# A nanobody against the BRCT domain of a DNA ligase

A proline following a run of glycines distinguished this site on the BRCT domain of DNA ligase from *Pelotomaculum thermopropionicum*. Its ring offered a small nonpolar surface in an N-terminal loop that otherwise presented mostly backbone. All structures and effects described here were predicted by modelling, and none was checked by experiment.

Target: EGGGPLNGKVFVLTGVLKDFSRQQAQELIESLGGRISSSVSRNTDFVVAGENPGSKYEKALTLGVKILDENEFRELTGRK

Starting nanobody: EVQLVESGGGLVQAGGSLRLSCVASGINISTHTLAWYRQPPGNERDWVATIEGERLSYADSVKGRFTVSRDNAKNTLYLQMNSLEPEDTATYYCWDLQNIIWGQGTLVTVSS

Predicted structure:
């Protein structure tokens, strides 16, 4: 059975993470069952915002999508 | 306030079995995504198993040996661990996705 703790959850990445490349963050999310989307919508569960986030951050605020900083992302995924 | 409290850890010989419990307060576990993670000594936390509604999922390393379940009347999540191996030695944590909350962990040591 596929899945994981983030099964069915949709993530959008924005900005630059200190300890993860975009590819590393994407692979971690996917290994835990999550999916990456290129755009923020009402179906987005989390926006992970690094430094200097762009318009995706603003859209998340407008739509009320939960925004995680890098520390919160590490906690969500079981990384320190 | 949301709390998760793990228990049931201990020392067990390889090939043995152990059942872990995670008692939740402040949430109704029947509507949450709950998981078990484990942290082997000196390593990162690794995902073990998840329960969401009727869906159960497991890491490849534990499939067929571990079973996650819950008792909604007791608001308790369980992890039944069978055919334990020394590599299963870790602190086991209960986790709630919706609140991003961890328990304090319970230590499982599997001796050869």
């Amino acid at each position: 059975e596929g899945g994981g703790p983030l099964n069915g959850k949709v993530f959008v990445l924005t900005g630059v993470l200190k300890d993860f490349s975009r590819q590393q963050a994407q692979e971690l999310i996917e290994s835990l069952g999550g999916r990456i989307s290129s755009s923020v919508s009402r179906n987005t569960d989390f926006v992970v915002a690094g430094e200097n986030p762009g318009s995706k951050y603003e859209k998340a605020l407008t739509l009320g999508v939960k925004i995680l900083d890098e520390n919160e992302f590490r906690e969500l995924t079981g990384r320190k | 306030e949301v709390q998760l409290v793990e228990s049931g850890g201990g020392l067990v010989q390889a090939g043995g079995s152990l059942r872990l419990s995670c008692v939740a307060s402040g949430i109704n576990i029947s509507t949450h995504t709950l998981a078990w993670y484990r942290q082997p000594p000196g390593n990162e936390r690794d995902w073990v198993a998840t329960i969401e509604g009727e869906r159960l999922s497991y890491a490849d390393s534990v499939k067929g040996r571990f079973t996650v379940s819950r008792d909604n009347a007791k608001n308790t999540l369980y992890l039944q661990m069978n055919s334990l191996e020394p590599e299963d030695t870790a602190t086991y944590y209960c986790w709630d996705l919706q609140n991003i909350i961890w328990g304090q962990g319970t230590l499982v040591t599997v001796s050869s």

Residues were numbered sequentially along each chain, without an antibody numbering scheme. Initially, the nanobody's Tyr37, Trp47, Thr50 and Trp95 surrounded target Pro5. Its Ile100 and Trp102 met the helix bearing target Glu75 and Leu76, while its Glu44 and Arg45 held target Arg79. Each mutant of the nanobody was made from, and compared with, the incumbent, the best design up to that point.

## CDR1, CDR2 and the N-terminal loop

Thr33→Gln in CDR1 with Leu56→Val in CDR2 was predicted to impair binding. Thr33 had grazed target Pro5, and Leu56 had made no persistent contact. The mutant could not be placed reliably on the target, so the cause remained unclear.

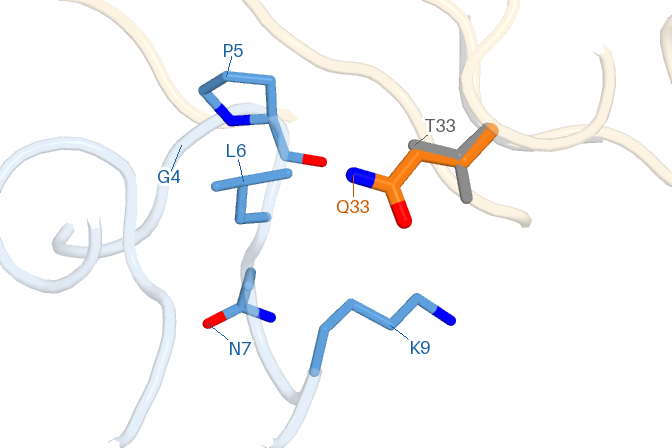
Thr33→Gln overlaid on the incumbent's pose near target Gly4, Pro5 and Leu6, with the old side chain gray, the new one orange and target residues blue. Each close-up shows one of several predicted models, with close polar atoms joined by dashes; some don't hold up in repeat predictions, and the text doesn't count them.

Arg55→Gln in CDR2 was predicted to improve binding. Arg55 had brushed target Asn7, whereas Gln55 made no lasting contact. Elsewhere, nanobody Trp95 gained a hydrogen bond to the backbone of target Leu76, and Trp102 settled against target Glu75. The benefit may therefore have been indirect, and this mutant became the incumbent.

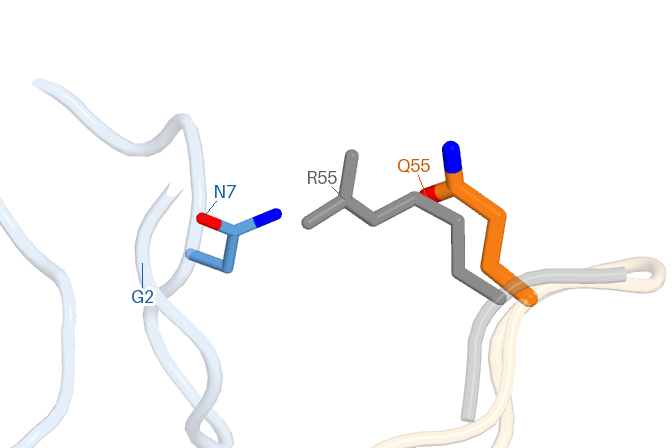
Arg55→Gln near target Gly2 and Asn7.

## CDR3 and the C-terminal helix

With Trp95→Tyr and Ile100→Lys, both in CDR3, predicted affinity fell sharply. Trp95 had covered target Pro5 and Leu6 besides bonding to the Leu76 backbone, and Ile100 had rested on target Glu75 and Leu76. No trustworthy pose emerged. A smaller ring lacking the indole NH, or a charge beside leucine, could each have been responsible.

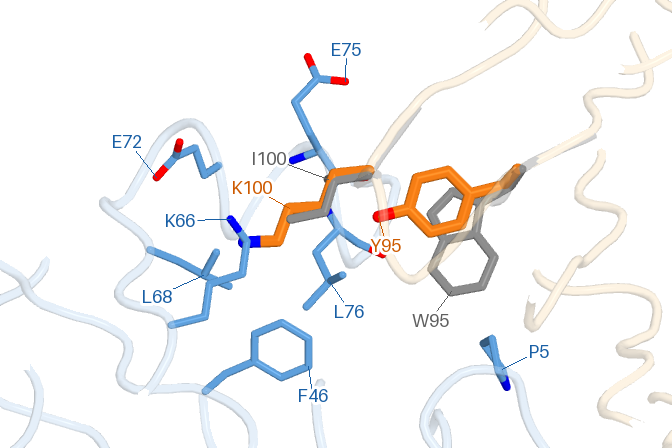
Trp95→Tyr and Ile100→Lys overlaid on the incumbent's pose near target Pro5, Glu75 and Leu76.

Gln55→Tyr in CDR2 with Leu97→Thr in CDR3 greatly weakened the modelled interaction. Gln55 had no steady partner, but Leu97 had lightly touched target Pro5, Leu6, Lys9, Phe46 and Leu76. A short polar residue may have suited that mostly hydrophobic patch poorly, although the pose was uncertain and the mutations were not separated.

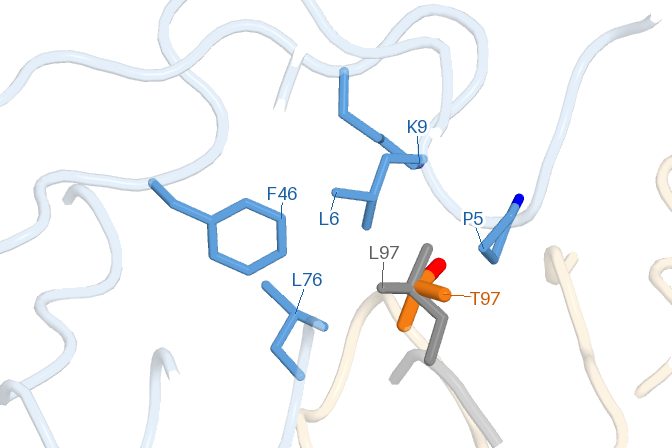
Leu97→Thr near target Pro5, Leu6, Lys9, Phe46 and Leu76.

Gln98→Glu alone, in CDR3, was predicted to destabilize the complex. Gln98 had formed no regular contact, and the mutant had no dependable pose, leaving the effect of the added charge unexplained.

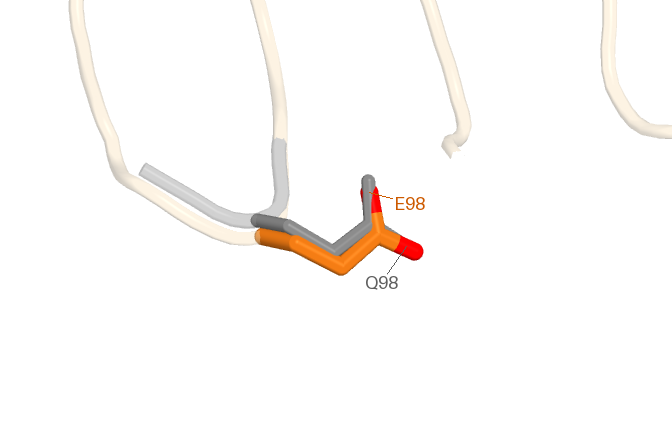
Gln98→Glu, with no target residue close enough to be drawn.

## Contacts around Pro5 and Leu76

Thr50→Tyr and Leu56→Thr, both in CDR2, made the modelled interaction much stronger. Thr50 had contacted only target Pro5, whereas Tyr50 lay against both Gly4 and Pro5 and hydrogen-bonded to the Gly4 backbone. Aromatic rings stack well on proline, and glycine leaves its backbone accessible to a hydroxyl. Nanobody Ala35 also reached Pro5, although Arg45 lost contact with target Gly78. Position 56 stayed clear of the target, suggesting that tyrosine mattered more. Both mutations were carried forward.

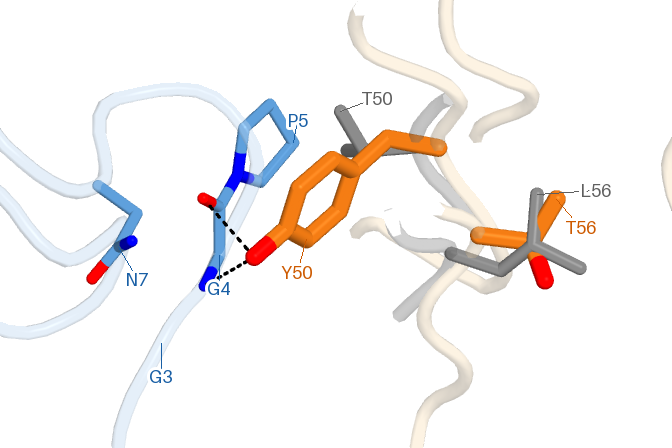
Thr50→Tyr and Leu56→Thr near target Gly3, Gly4, Pro5 and Asn7.

Tyr50→Val with Ile100→Phe was predicted to impair binding severely. Val50 still touched target Gly4 and Pro5, but the hydrogen bond and the contact between nanobody Ala35 and Pro5 disappeared. Phe100 kept target Leu76 and exchanged Glu75 for Phe46, Lys66 and Leu68. Its broader reach either failed to offset the loss of tyrosine or was itself unfavorable.

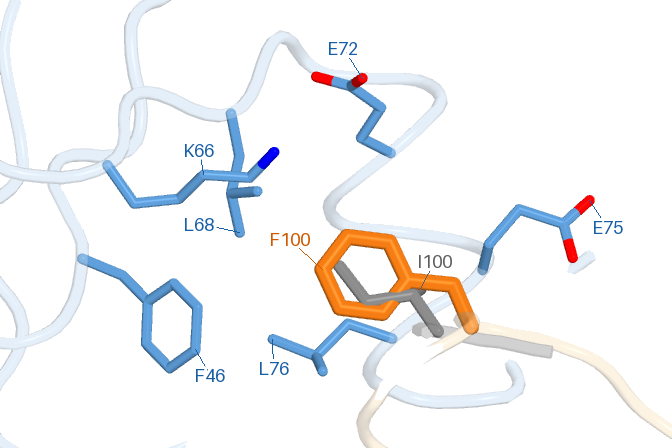
Ile100→Phe near target Phe46, Lys66, Leu68, Glu75 and Leu76.

## CDR3 and its surroundings

The combination of Gln98→Glu and Ile100→Val lowered predicted affinity steeply. Glu98, like the glutamine before it, found no partner, and Val100 touched the same target residues as isoleucine, Glu75 and Leu76. The contacts did not explain the drop, though an unpaired charge or thinner hydrophobic packing may have contributed.

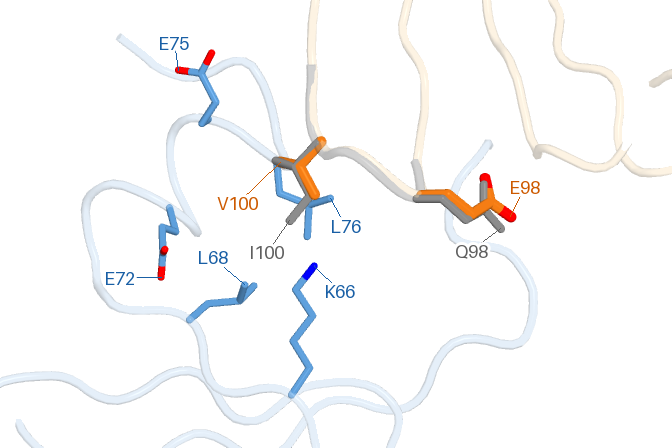
Gln98→Glu and Ile100→Val near target Lys66, Glu75 and Leu76.

The combination of Gln98→Glu and Asn99→Pro was predicted to stabilize the complex. Neither original residue had held the target, but Glu98 now formed a salt bridge with target Lys66. Pro99 made no steady contact, and nanobody Trp102 lost its packing against target Glu75. Because Glu98 had shown no such bridge in the mutants with Asn99, proline may have restrained CDR3 in a shape that presented the carboxylate. The pair joined the incumbent.

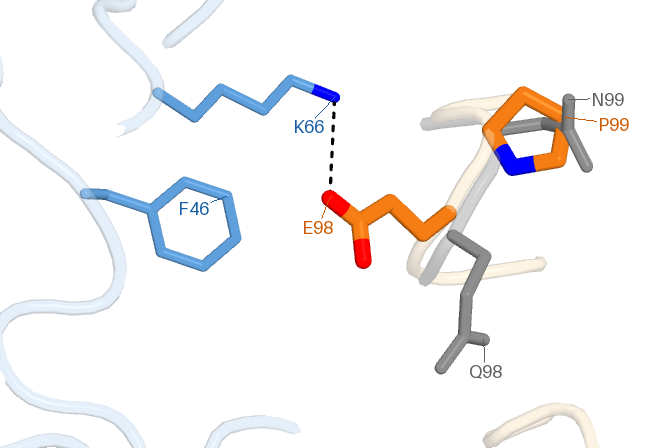
Gln98→Glu and Asn99→Pro near target Phe46 and Lys66.

After Thr33→Val and Leu97→Val, the modelled interaction was much weaker. Val33 grazed target Pro5 as threonine had. Val97 kept light contacts with target Leu6, Phe46 and Leu76 but no longer reached Lys9. These small differences hardly explained the result, although both mutants that shortened Leu97 fared poorly, hinting that its bulk mattered.

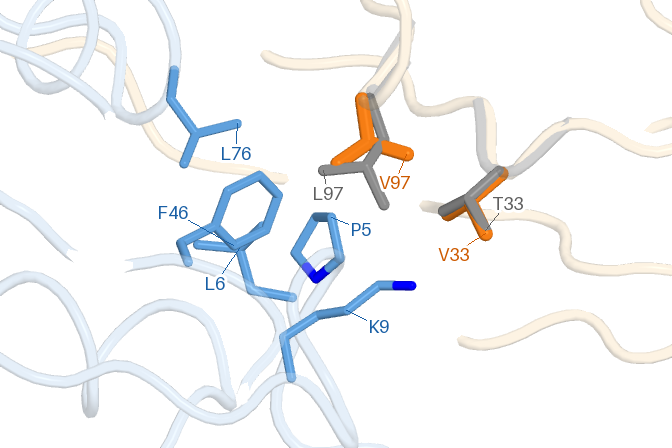
Thr33→Val and Leu97→Val near target Pro5, Leu6, Lys9, Phe46 and Leu76.

## Position 50 and the glycine-rich loop

Tyr50→Ile alone caused a large fall in predicted affinity. Isoleucine remained against target Gly4 and Pro5 but could not make the side-chain hydrogen bond, and nanobody Ala35 lost Pro5. Nonpolar contact alone was apparently insufficient here.

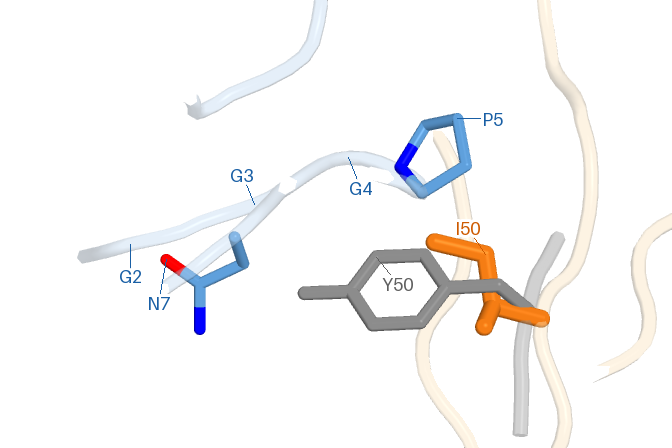
Tyr50→Ile near target Gly3, Gly4 and Pro5.

Tyr50→Glu with Glu98→Ser was predicted to destabilize the complex strongly. The mutations removed both the ring on target Gly4 and Pro5 and the carboxylate paired with target Lys66. Without a credible pose, their contributions could not be distinguished.

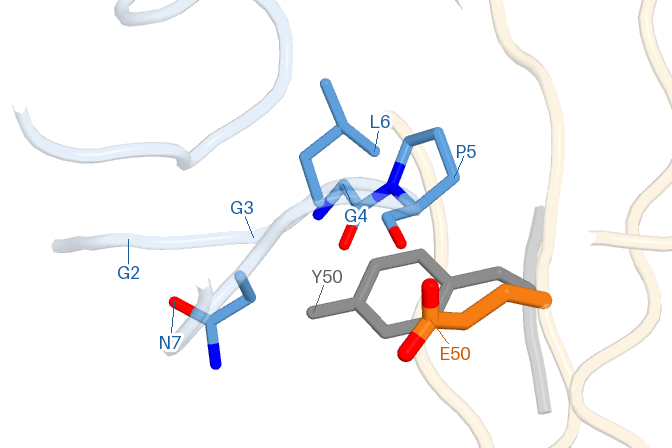
Tyr50→Glu near target Gly4, Pro5 and Leu6.

For Tyr50→Lys with Ser57→Arg, both in CDR2, predicted affinity dropped markedly. Lys50 retained a hydrogen bond to the target's Gly4 backbone and contact with Pro5, but no longer packed against Gly4, and nanobody Ala35 again lost Pro5. Arg57 leaned on target Gly3, where serine had only skimmed Gly2. The hydrogen bond seemed unable to stand in for the ring, though Arg57 may have carried its own cost.

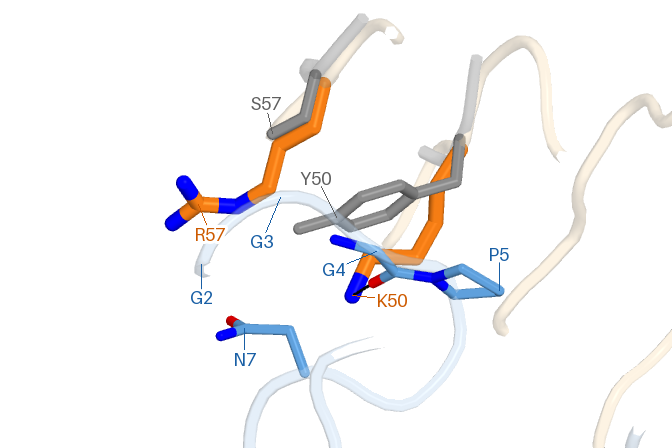
Tyr50→Lys and Ser57→Arg near target Gly2, Gly3, Gly4 and Pro5.

The reversion Tyr50→Thr weakened the modelled interaction, isolating a contribution from tyrosine. Thr50 touched target Gly4 and Pro5 without the hydrogen bond, while nanobody Ala35 lost Pro5 and Trp47 lost Gly3. However, nanobody Ser57 now contacted Gly3 and bonded to the Gly4 backbone, and Trp95 packed against target Leu76. This compensation may explain why threonine cost less than isoleucine.

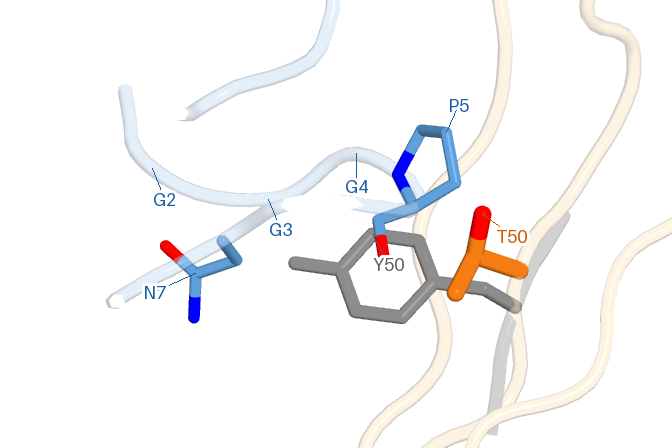
Tyr50→Thr near target Gly3, Gly4 and Pro5.

Reverting both Tyr50→Thr and Thr56→Leu was predicted to impair binding. Nanobody Ser57 again took over the bond to target Gly4, and position 56 remained out of contact. Nanobody Arg45 regained target Gly78, but Glu44 lost its salt bridge to target Arg79. The outcome resembled that of Tyr50→Thr alone, consistent with a minor role for position 56.

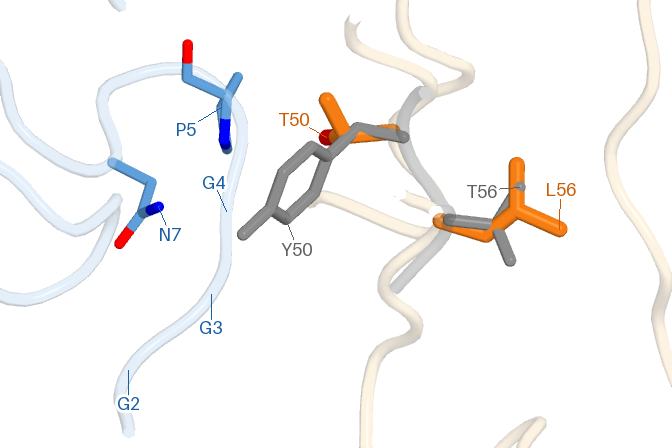
Tyr50→Thr and Thr56→Leu near target Gly3, Gly4, Pro5 and Asn7.

With Tyr50→Thr and Gln55→Arg, predicted affinity fell. Arg55 only brushed target Glu1 and Asn7. Nanobody Ser57 bonded to target Gly4 and Trp102 gained a hydrogen bond to target Glu75, but tyrosine's bond and the salt bridge to target Arg79 were absent. Any effect of arginine was hard to separate from the loss of tyrosine.

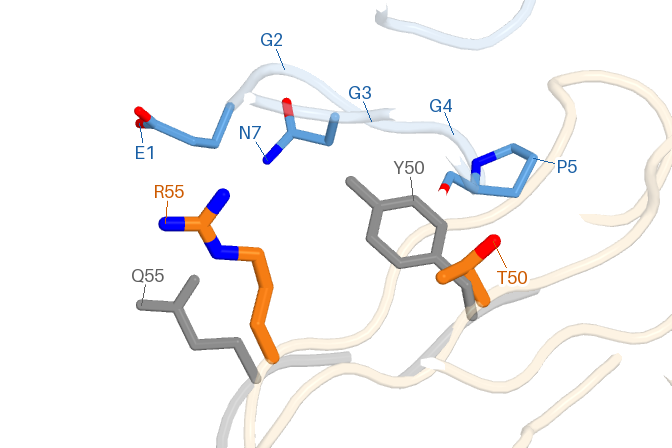
Tyr50→Thr and Gln55→Arg near target Glu1, Gly4, Pro5 and Asn7.

Tyr50→Ile with Glu98→Lys was predicted to impair binding heavily. Ile50 again lacked the bond to target Gly4. Lys98 lay against target Phe46 and could not pair with the like-charged Lys66. Since isoleucine alone had produced a large predicted loss, the cost of the charge reversal was unresolved.

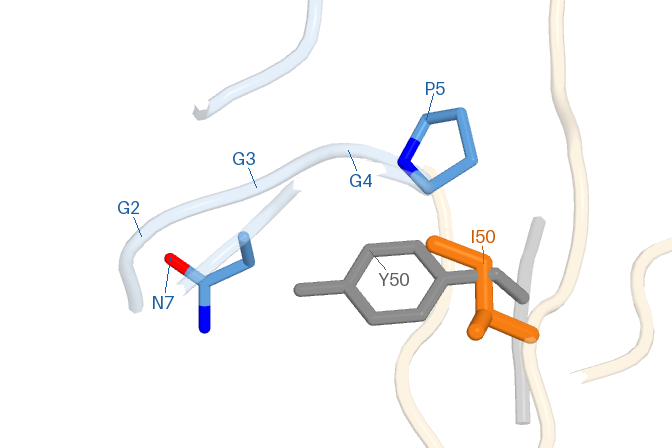
Tyr50→Ile near target Gly2, Gly3, Gly4 and Pro5.

Tyr50→Leu alone left the modelled interaction far weaker. Leucine touched only target Pro5, giving up Gly4 entirely. Nanobody Ala35 lost Pro5, and Trp95 lost both target Leu6 and its bond to the Leu76 backbone, suggesting that position 50 influenced how the wider interface was seated.

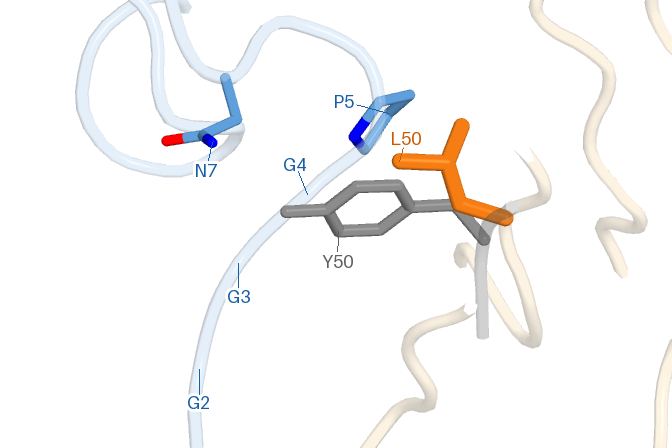
Tyr50→Leu near target Gly4, Pro5 and Asn7.

## The interface as a whole

The best design carried Thr50→Tyr, Arg55→Gln, Leu56→Thr, Gln98→Glu and Asn99→Pro. It was predicted to bind much more strongly than the starting nanobody, with a confidently modelled interface.

Best design: EVQLVESGGGLVQAGGSLRLSCVASGINISTHTLAWYRQPPGNERDWVAYIEGEQTSYADSVKGRFTVSRDNAKNTLYLQMNSLEPEDTATYYCWDLEPIIWGQGTLVTVSS

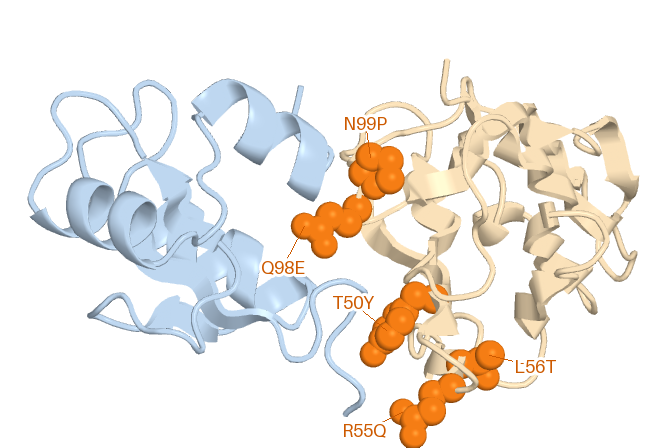
The complete complex, with the target pale blue, the nanobody pale orange and side chains differing from the start shown as orange spheres.

The predictions favored enclosing target Pro5 with nanobody Ala35 and the aromatic residues Tyr37, Trp47, Tyr50 and Trp95. The clearest preference was for tyrosine at position 50, combining a ring with a hydrogen bond to the target's Gly4 backbone. In CDR3, they favored keeping Trp95, Leu97 and Ile100 toward the hydrophobic surface around target Leu76, although these were only ever mutated in pairs with another change. At the margins, they favored neutral Gln55 and, when accompanied by Pro99, an acidic Glu98 facing target Lys66. Nanobody Glu44, Arg45 and Trp102 anchored the target's C-terminal end but were never varied.

The predictions argued against aliphatic or charged replacements for Tyr50, against shortening Leu97 or Ile100, and against introducing Glu98 without the neighboring proline.